Designing a minibinder for phosphoribosyl-dephospho-CoA transferase

The target is phosphoribosyl-dephospho-CoA transferase from Enterobacterales.

Target sequence: MQRISFALSRRRCWRRVRSCLPRRFTAYAPVGAAIALSEHDWPWRWGITGSTGYALATQQPTLHAASDLDLVIRAPEPLARDTLQRWQAQTDTLACRVDTQVETPSGAFALSEWLREGRALVKTVTGPILTASPWSRELQ

Starting binder sequence: MIEAFVREIRKAFPNPVLIMEPDGELTLDIYKPNVTPSDVELVRRIVERVVRELGLEATIPIEAIYGGLDKIRVIFNFNPPQ

Folding the sequences together gives this model.
């Protein structure tokens, strides 16, 4: 019967996935942090990567309780700075260290650096480039 | 299940990255400078082999992204884990 639930809503699919996790996974700080974050409506696609992402995807019971939470925001188009500030503020309330990368067509950059400095190191195919305009077509 | 895809891709591409989205969508992103059609075909062959070996009845989409952060993206559309 899970196929019917899957077809109803993409957000409902995530909600059901997390509700089916083994109870010990929800006791790990990065998993609890990801669940709390997913309960907000964000206007972009995002995902969990790193050790937490691997553990969730493979259901391996090897997750370390003190692991950082590594996140990716998929940003094929420019995102509003004030909305990104709300994301950072929300992740700063979580009970583990959170690292957010913003993935642009030119490469990824660290969100906290971008918000703090007004510029970020974008890892492009030609190497890292420090820029105030990570979505600029000149980088592409 | 997902481990097998990662293991076999890692034999040919050194840094595959799993990304688990909140909507249950899972991707395996494979970064390589100067992605070629041959790279995409190799990824497809590996994915199709693992699908056969695991006895799965699935079509697994593969996207290639050029002209920037070069990568091949394998998209796992599957039912949520039990």
């Amino acid at each position: 019967m899970q196929r019917i639930s899957f077809a109803l809503s993409r957000r409902r699919c995530w909600r059901r996935v997390r509700s089916c996790l083994p109870r010990r996974f929800t006791a790990y700080a990065p998993v609890g942090a990801a669940i709390a974050l997913s309960e907000h409506d964000w206007p972009w696609r995002w995902g969990i990567t790193g050790s937490t992402g691997y553990a969730l995807a493979t259901q391996q019971p090897t997750l370390h309780a003190a692991s950082d939470l590594d996140l990716v925001i998929r940003a094929p188009e420019p995102l509003a700075r004030d909305t990104l500030q709300r994301w950072q503020a929300q992740t700063d309330t979580l009970a583990c260290r959170v690292d957010t990368q913003v993935e642009t067509p030119s490469g990824a950059f660290a969100l906290s650096e971008w918000l703090r400095e007004g510029r970020a190191l974008v890892k492009t195919v030609t190497g890292p480039i420090l820029t105030a305009s990570p979505w600029s077509r000149e980088l592409q | 299940m997902i481990e097998a895809f990662v293991r076999e891709i890692r034999k040919a591409f050194p840094n595959p990255v799993l990304i688990m989205e909140p909507d249950g969508e899972l991707t395996l992103d494979i970064y390589k400078p100067n992605v070629t059609p041959s790279d995409v075909e190799l990824v497809r062959r590996i994915v199709e082999r693992v699908v056969r070996e695991l006895g799965l009845e699935a079509t697994i989409p593969i996207e290639a992204i050029y002209g920037g952060l070069d990568k091949i993206r394998v998209i796992f559309n599957f039912n949520p884990p039990q």

Every structure here, and every gain, loss or lack of change, is computed rather than measured.

1. What does P22W+L69N+R73N do in two loops and strand 4 of the starting binder? Prediction: The variant is expected to be a far weaker binder. Originally, binder P22 packs against target W14 and W46, binder L69 makes a backbone hydrogen bond with target P105, and binder R73 forms a salt bridge with target E103. The variant cannot be placed reliably, so its contacts are unknown.

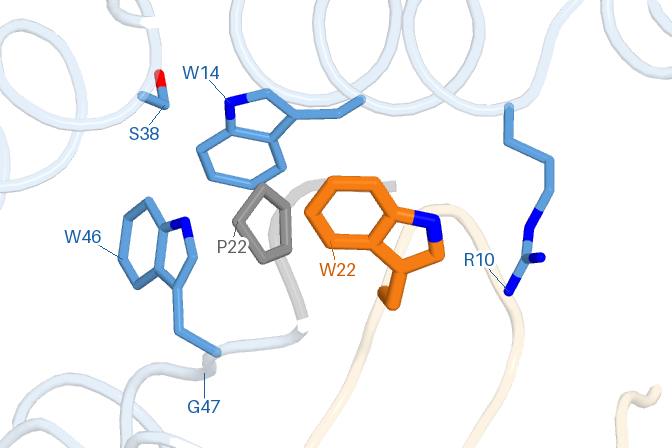
P22W overlaid on the earlier pose near target W14 and W46, with the old side chain gray, the new one orange and target residues blue. These views use one predicted model apiece and draw its polar contacts as dashes; a bond that most other predictions lack is treated as absent in the text.

2. How does E3D+P22A+D23L, in helix 1 and the loop after strand 1, fare? Prediction: Computed binding goes down sharply. Aspartate shortens binder E3, which hydrogen-bonds to target Q60, while the loop loses a rigid proline and a charge. Without a dependable structure, no single mutation can be blamed.

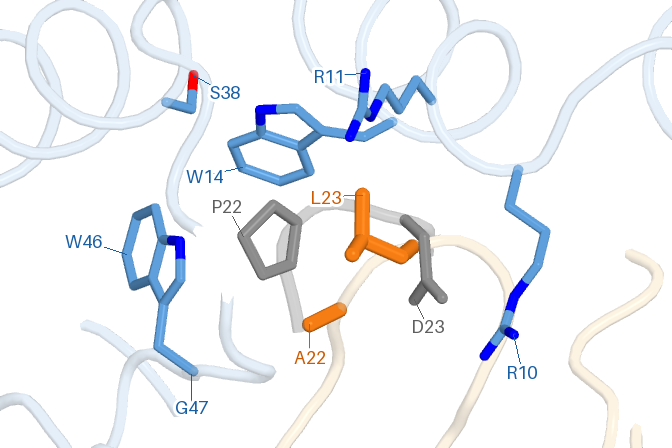
P22A+D23L overlaid on the earlier pose near target W14 and W46.

3. What about M20V+P22S+G68Y, in strand 1 and two loops? Prediction: It ranks far lower. Binder M20 pairs its backbone with target I48, and binder G68 grazes target P105 and V125, but the variant's placement is uncertain. All the variants so far replace P22 alongside other residues, so they do not prove that proline is required.

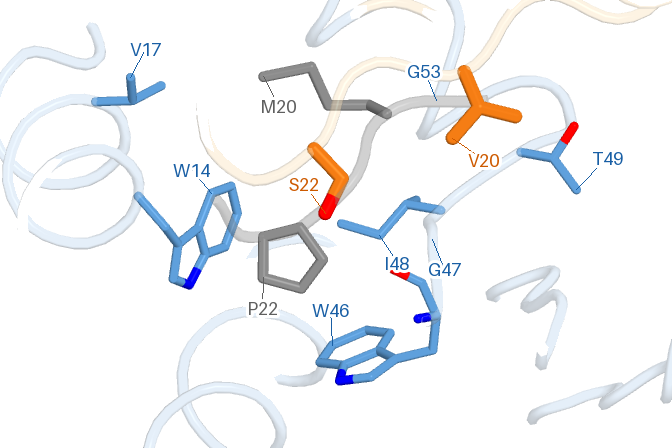
M20V+P22S overlaid on the earlier pose near target W14, W46 and I48.

4. What follows from E21R+E25T+P81G, in strands 1 and 2 and the tail? Prediction: The variant is predicted to bind much more weakly, leaving the starting design as the parent sequence. Binder E21 forms salt bridges with target R45 and R74, and binder E25 with target R45. Removing both acids and adding a positive charge plausibly causes repulsion, though no trustworthy structure confirms this.

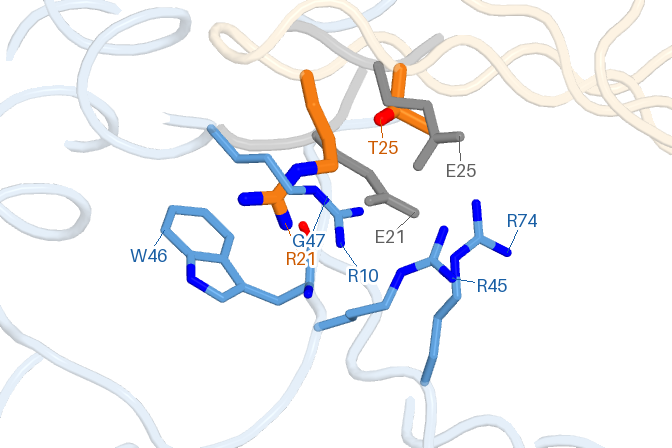
E21R+E25T overlaid on the earlier pose near target R45 and R74.

5. How does the binder respond to I19T+T27S+P61I, across strands 1 to 3? Prediction: Computed binding goes up, and this becomes the parent sequence. Binder T19 still rests on target G47 but no longer on target R74, to which binder S27 keeps a hydrogen bond. Binder I61 only brushes the target, yet the pose moves: binder I62 now packs against target F6, and binder E63 forms a salt bridge with target R3. Removing proline may help strand 3 engage, although that mutation is not tested alone.

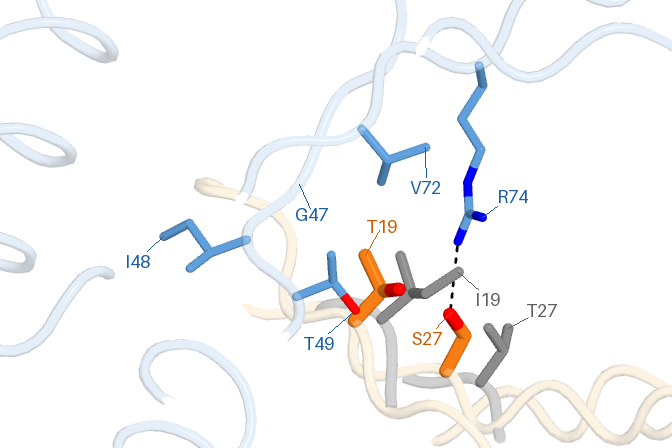
I19T+T27S beside target G47 and R74.

6. What happens with L18S+I62T+L69I, in strands 1 and 3 and a loop? Prediction: These mutations are predicted to weaken binding. Binder S18 keeps the backbone hydrogen bond to target T49 but loses packing against target Y54. Binder T62 leaves target F6, and binder I69 loses the contacts with target P105, G107 and V125. Small polar side chains probably cover the two aromatic rings poorly.

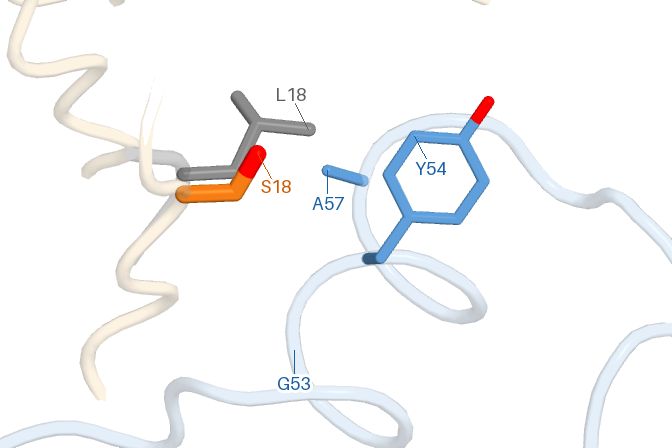
L18S beside target Y54 and A57.

7. Where does G68P+R73F+N79S, in and around strand 4, rank? Prediction: It ranks lower than the parent sequence. Binder P68 gains packing against target Q140, but binder F73 cannot keep arginine's salt bridge with target E103. That loss may outweigh the relief of removing a positive charge near target R74.

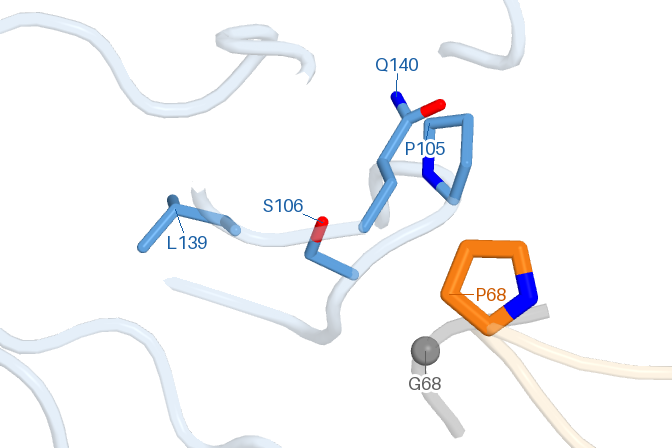
G68P near target P105 and Q140.

8. What is the effect of M20F+E21F+L26I, in strands 1 and 2? Prediction: The variant is predicted to bind more tightly and becomes the parent sequence. Binder F20 retains the backbone bond with target I48 and packing against target L21 and L56, and adds target A57, which binder I26 also still touches. Binder F21 trades two salt bridges for packing against target R45, W46, G47 and R74, while binder D23 picks up a bridge to target R45. Arginine offers a flat surface as well as a charge, which may explain why a ring suits this site.

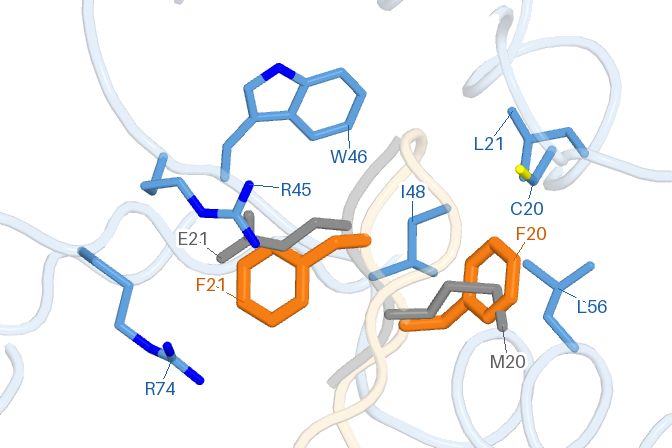
M20F+E21F among target L21, R45, W46, L56 and R74.

9. Does D23E+R52V+I61L, in a loop, helix 2 and strand 3, alter binding? Prediction: Computed binding stays about the same, and the parent sequence is kept. Binder E23 preserves the salt bridge with target R45, suggesting that either acid serves. Binder position 52 has no lasting contact before or after, and new packing of binder L61 against target R3 brings no evident net gain.

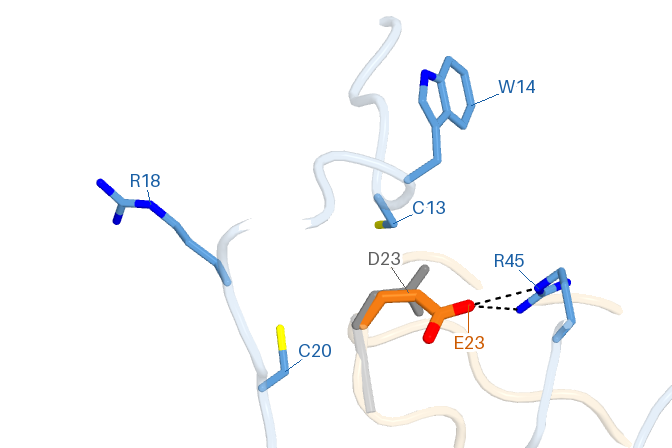
D23E near target W14 and R45.

10. How does I2M+I26N+E57N, in helix 1, strand 2 and a loop, compare? Prediction: A weaker binder is expected. Binder M2 still touches target A57 and T58, binder N26 still touches target A57, and binder N57 just reaches target Q2. These contacts explain little, though polar N26 may be a poor partner for the target alanine's methyl group.

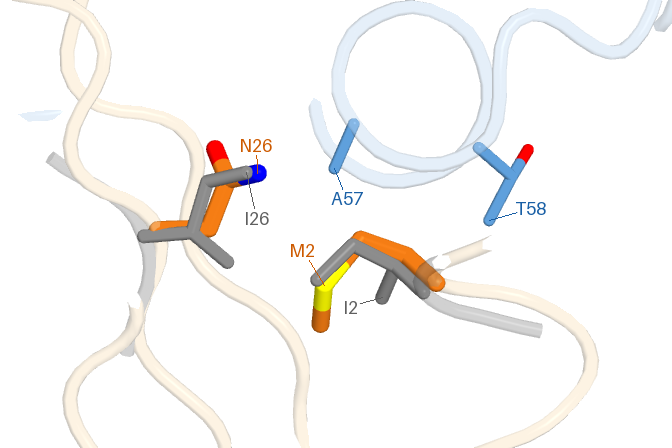
I2M+I26N beside target A57 and T58.

11. What comes of E48L+I60D+G67L, in helix 2, strand 3 and a loop? Prediction: It ranks about level with the parent sequence, which stays. The original residues only skim the target, at I4, at S5 and F6, and at P105 and S106, respectively. The binder shifts and these light contacts vanish, suggesting that they contribute little.

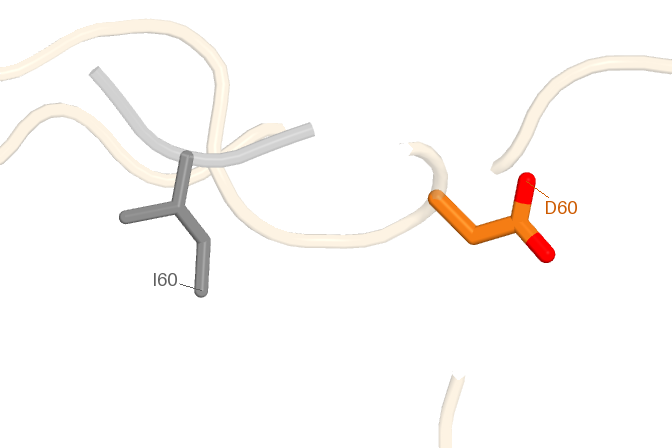
I60D, with the old binder overlaid on the new pose and no target residue close enough to draw.

12. And E3G+T59W+I62V, in helix 1 and strand 3? Prediction: Computed binding is essentially unchanged, and the mutations are not kept. Binder W59 gains packing against target A7 and S9, while binder G3 gives up packing against target T58 and Q60, and binder V62 only grazes target F6. The gains and losses may cancel.

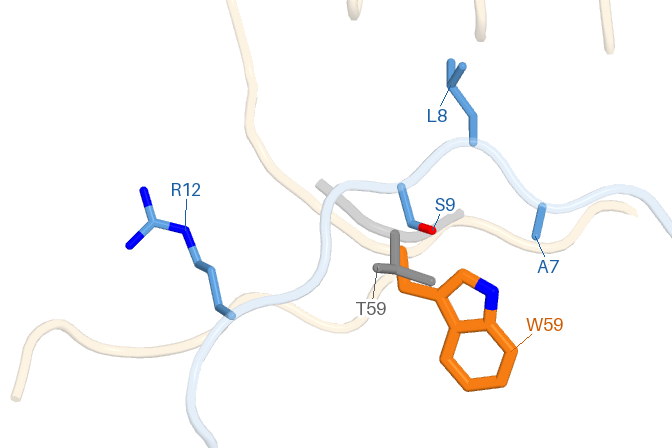
T59W beside target A7 and S9.

13. What does L18M+I60L+L69Q do in strands 1 and 3 and a loop? Prediction: Computed binding goes down. In a shifted pose, binder M18 keeps target T49 and Y54 but loses target A57, as does binder I2. Binder L60 makes no stable contact, while binder Q69 packs against target V125. Branched leucine may fit position 18 better than flexible methionine.

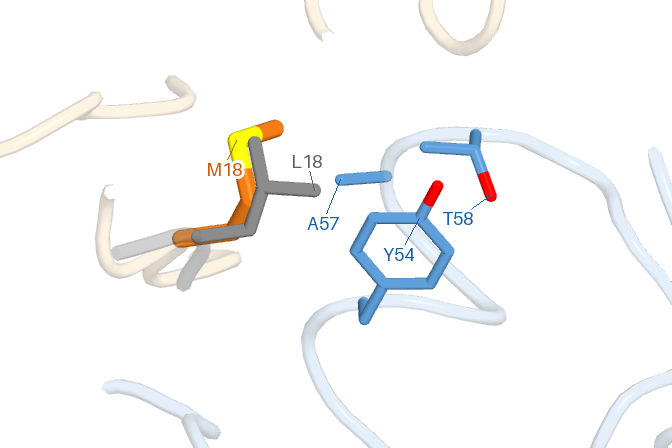
L18M near target Y54 and A57.

14. How does I2M+P22L+I60V, in helix 1, a loop and strand 3, fare? Prediction: It is expected to be a stronger binder and becomes the parent sequence. Binder M2 keeps target A57 and T58. Binder L22 loses proline's backbone bond with target C20 but packs against target L21 as well as W46. Binder V60 now packs against target F6, and binder V60, I62 and A64 form backbone hydrogen bonds with target F6, I4 and Q2, respectively. Both this strand pairing and the added nonpolar packing plausibly help.

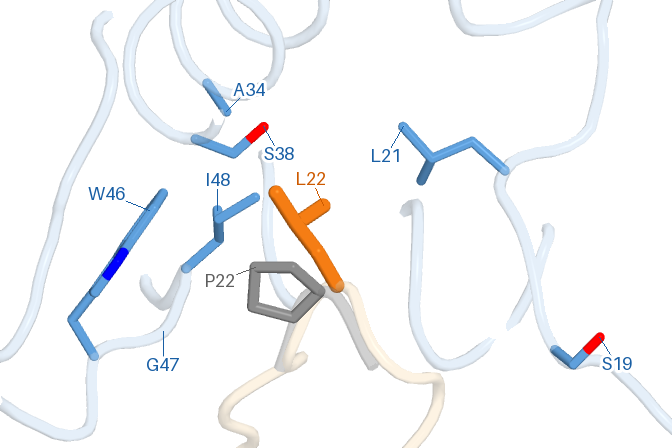
P22L beside target L21 and W46.

15. What happens with A64R+Y66R+D70E, in strand 3 and the following loop? Prediction: Computed binding holds roughly steady, and the parent sequence remains. Binder R64 loses packing against target Q2 but keeps the backbone bond, which needs no particular side chain. Binder R66 and E70 make no lasting contact, at positions that had little or none.

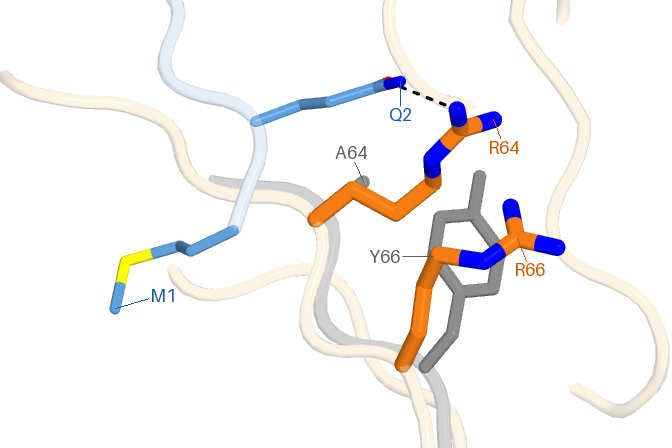
A64R+Y66R near target M1 and Q2.

16. What if the combination is A58V+A64R+D70E, reaching the loop before strand 3? Prediction: This variant is predicted to bind more weakly. Binder V58 gains a backbone bond with target L8, but binder R64 loses its bond with target Q2, and helix 2 loses packing against target I4 and F6. Comparison with the previous variant points toward A58V, perhaps through crowding, although Y66R also differs.

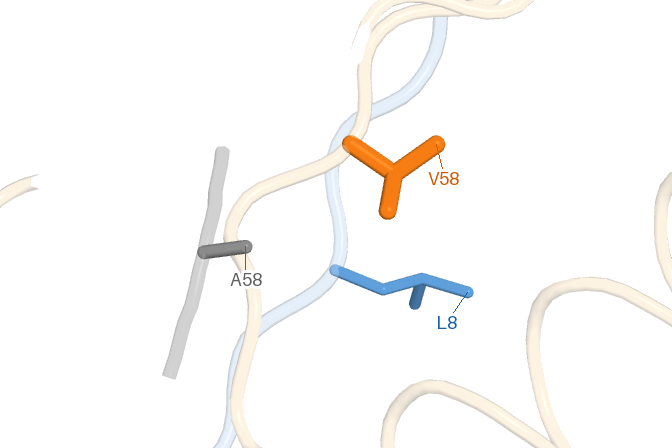
A58V beside target L8, with the old binder overlaid on the new pose.

17. Where does G24A+I62S+L69M, in strands 2 and 3 and a loop, rank? Prediction: It ranks far lower. Binder S62 loses both the backbone bond with target I4 and packing against target F6. The binder moves, and its F20 and L22 leave target L21. Binder A24 only brushes target V17, and binder M69 loses touch. Position 62 probably needs a nonpolar side chain, though replacing the flexible G24 could also matter.

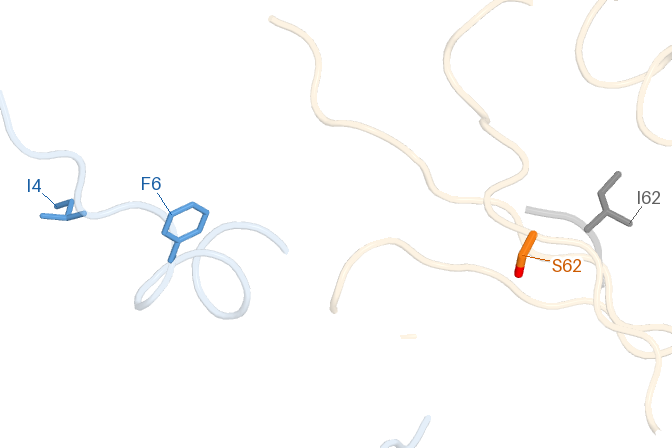
I62S beside target I4 and F6.

18. What results from L18M+D23P+S27N, in strands 1 and 2 and their connecting loop? Prediction: The mutations are predicted to weaken binding. Binder M18 loses the bond to target T49 and packing against target Y54 and A57. Binder P23 cannot form the salt bridge with target R45, although binder N27 still hydrogen-bonds to target R74. As the pose moves, binder F20 loses its backbone bond with target I48, suggesting that strand 1 has slipped.

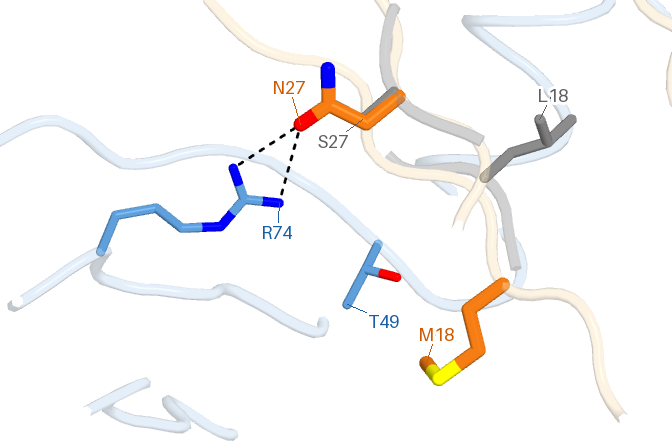
L18M+S27N near target T49 and R74, with the old binder overlaid on the new pose.

The best design is variant 14, which carries I2M+I19T+M20F+E21F+P22L+L26I+T27S+I60V+P61I and is predicted to bind far more tightly than the start, with a confidently modelled interface.

Final binder sequence: MMEAFVREIRKAFPNPVLTFFLDGEISLDIYKPNVTPSDVELVRRIVERVVRELGLEATVIIEAIYGGLDKIRVIFNFNPPQ

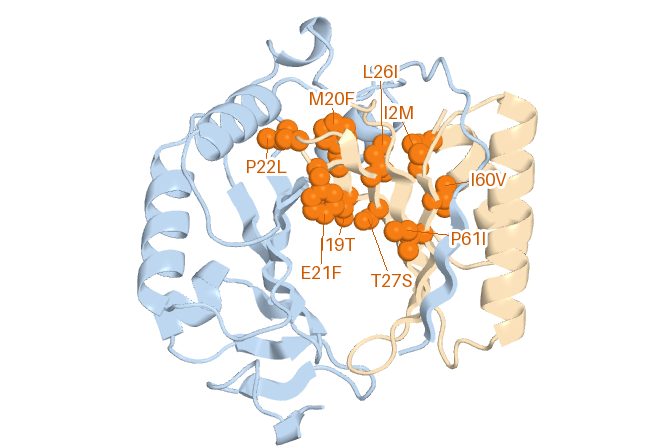
The final complex, with the target pale blue, the binder pale orange and side chains that differ from the start as orange spheres.

The predictions favor a binder that pairs two strands with the target's backbone and surrounds them with nonpolar packing, although no mutation is tested alone. Along strand 1, they favor leucine at binder position 18 against target Y54 and A57, phenylalanine at 20 against target L21, L56 and A57, and phenylalanine at 21 against target R45, W46 and R74. Leucine suits binder position 22, and nonpolar residues at binder positions 2 and 26 cover target A57. Along strand 3, they favor binder V60, I61 and I62 beside target I4, S5 and F6.

Around this core, the favored design keeps acids at binder positions 23 and 25 for target R45 and at 63 for target R3, a hydrogen-bonding residue at 27 for target R74, and basic residues at 71 and 73 for target E103. The predictions argue against serine or methionine at binder position 18, arginine at 21, asparagine at 26, small polar residues at 62, and changes that pull either strand away from its backbone partner.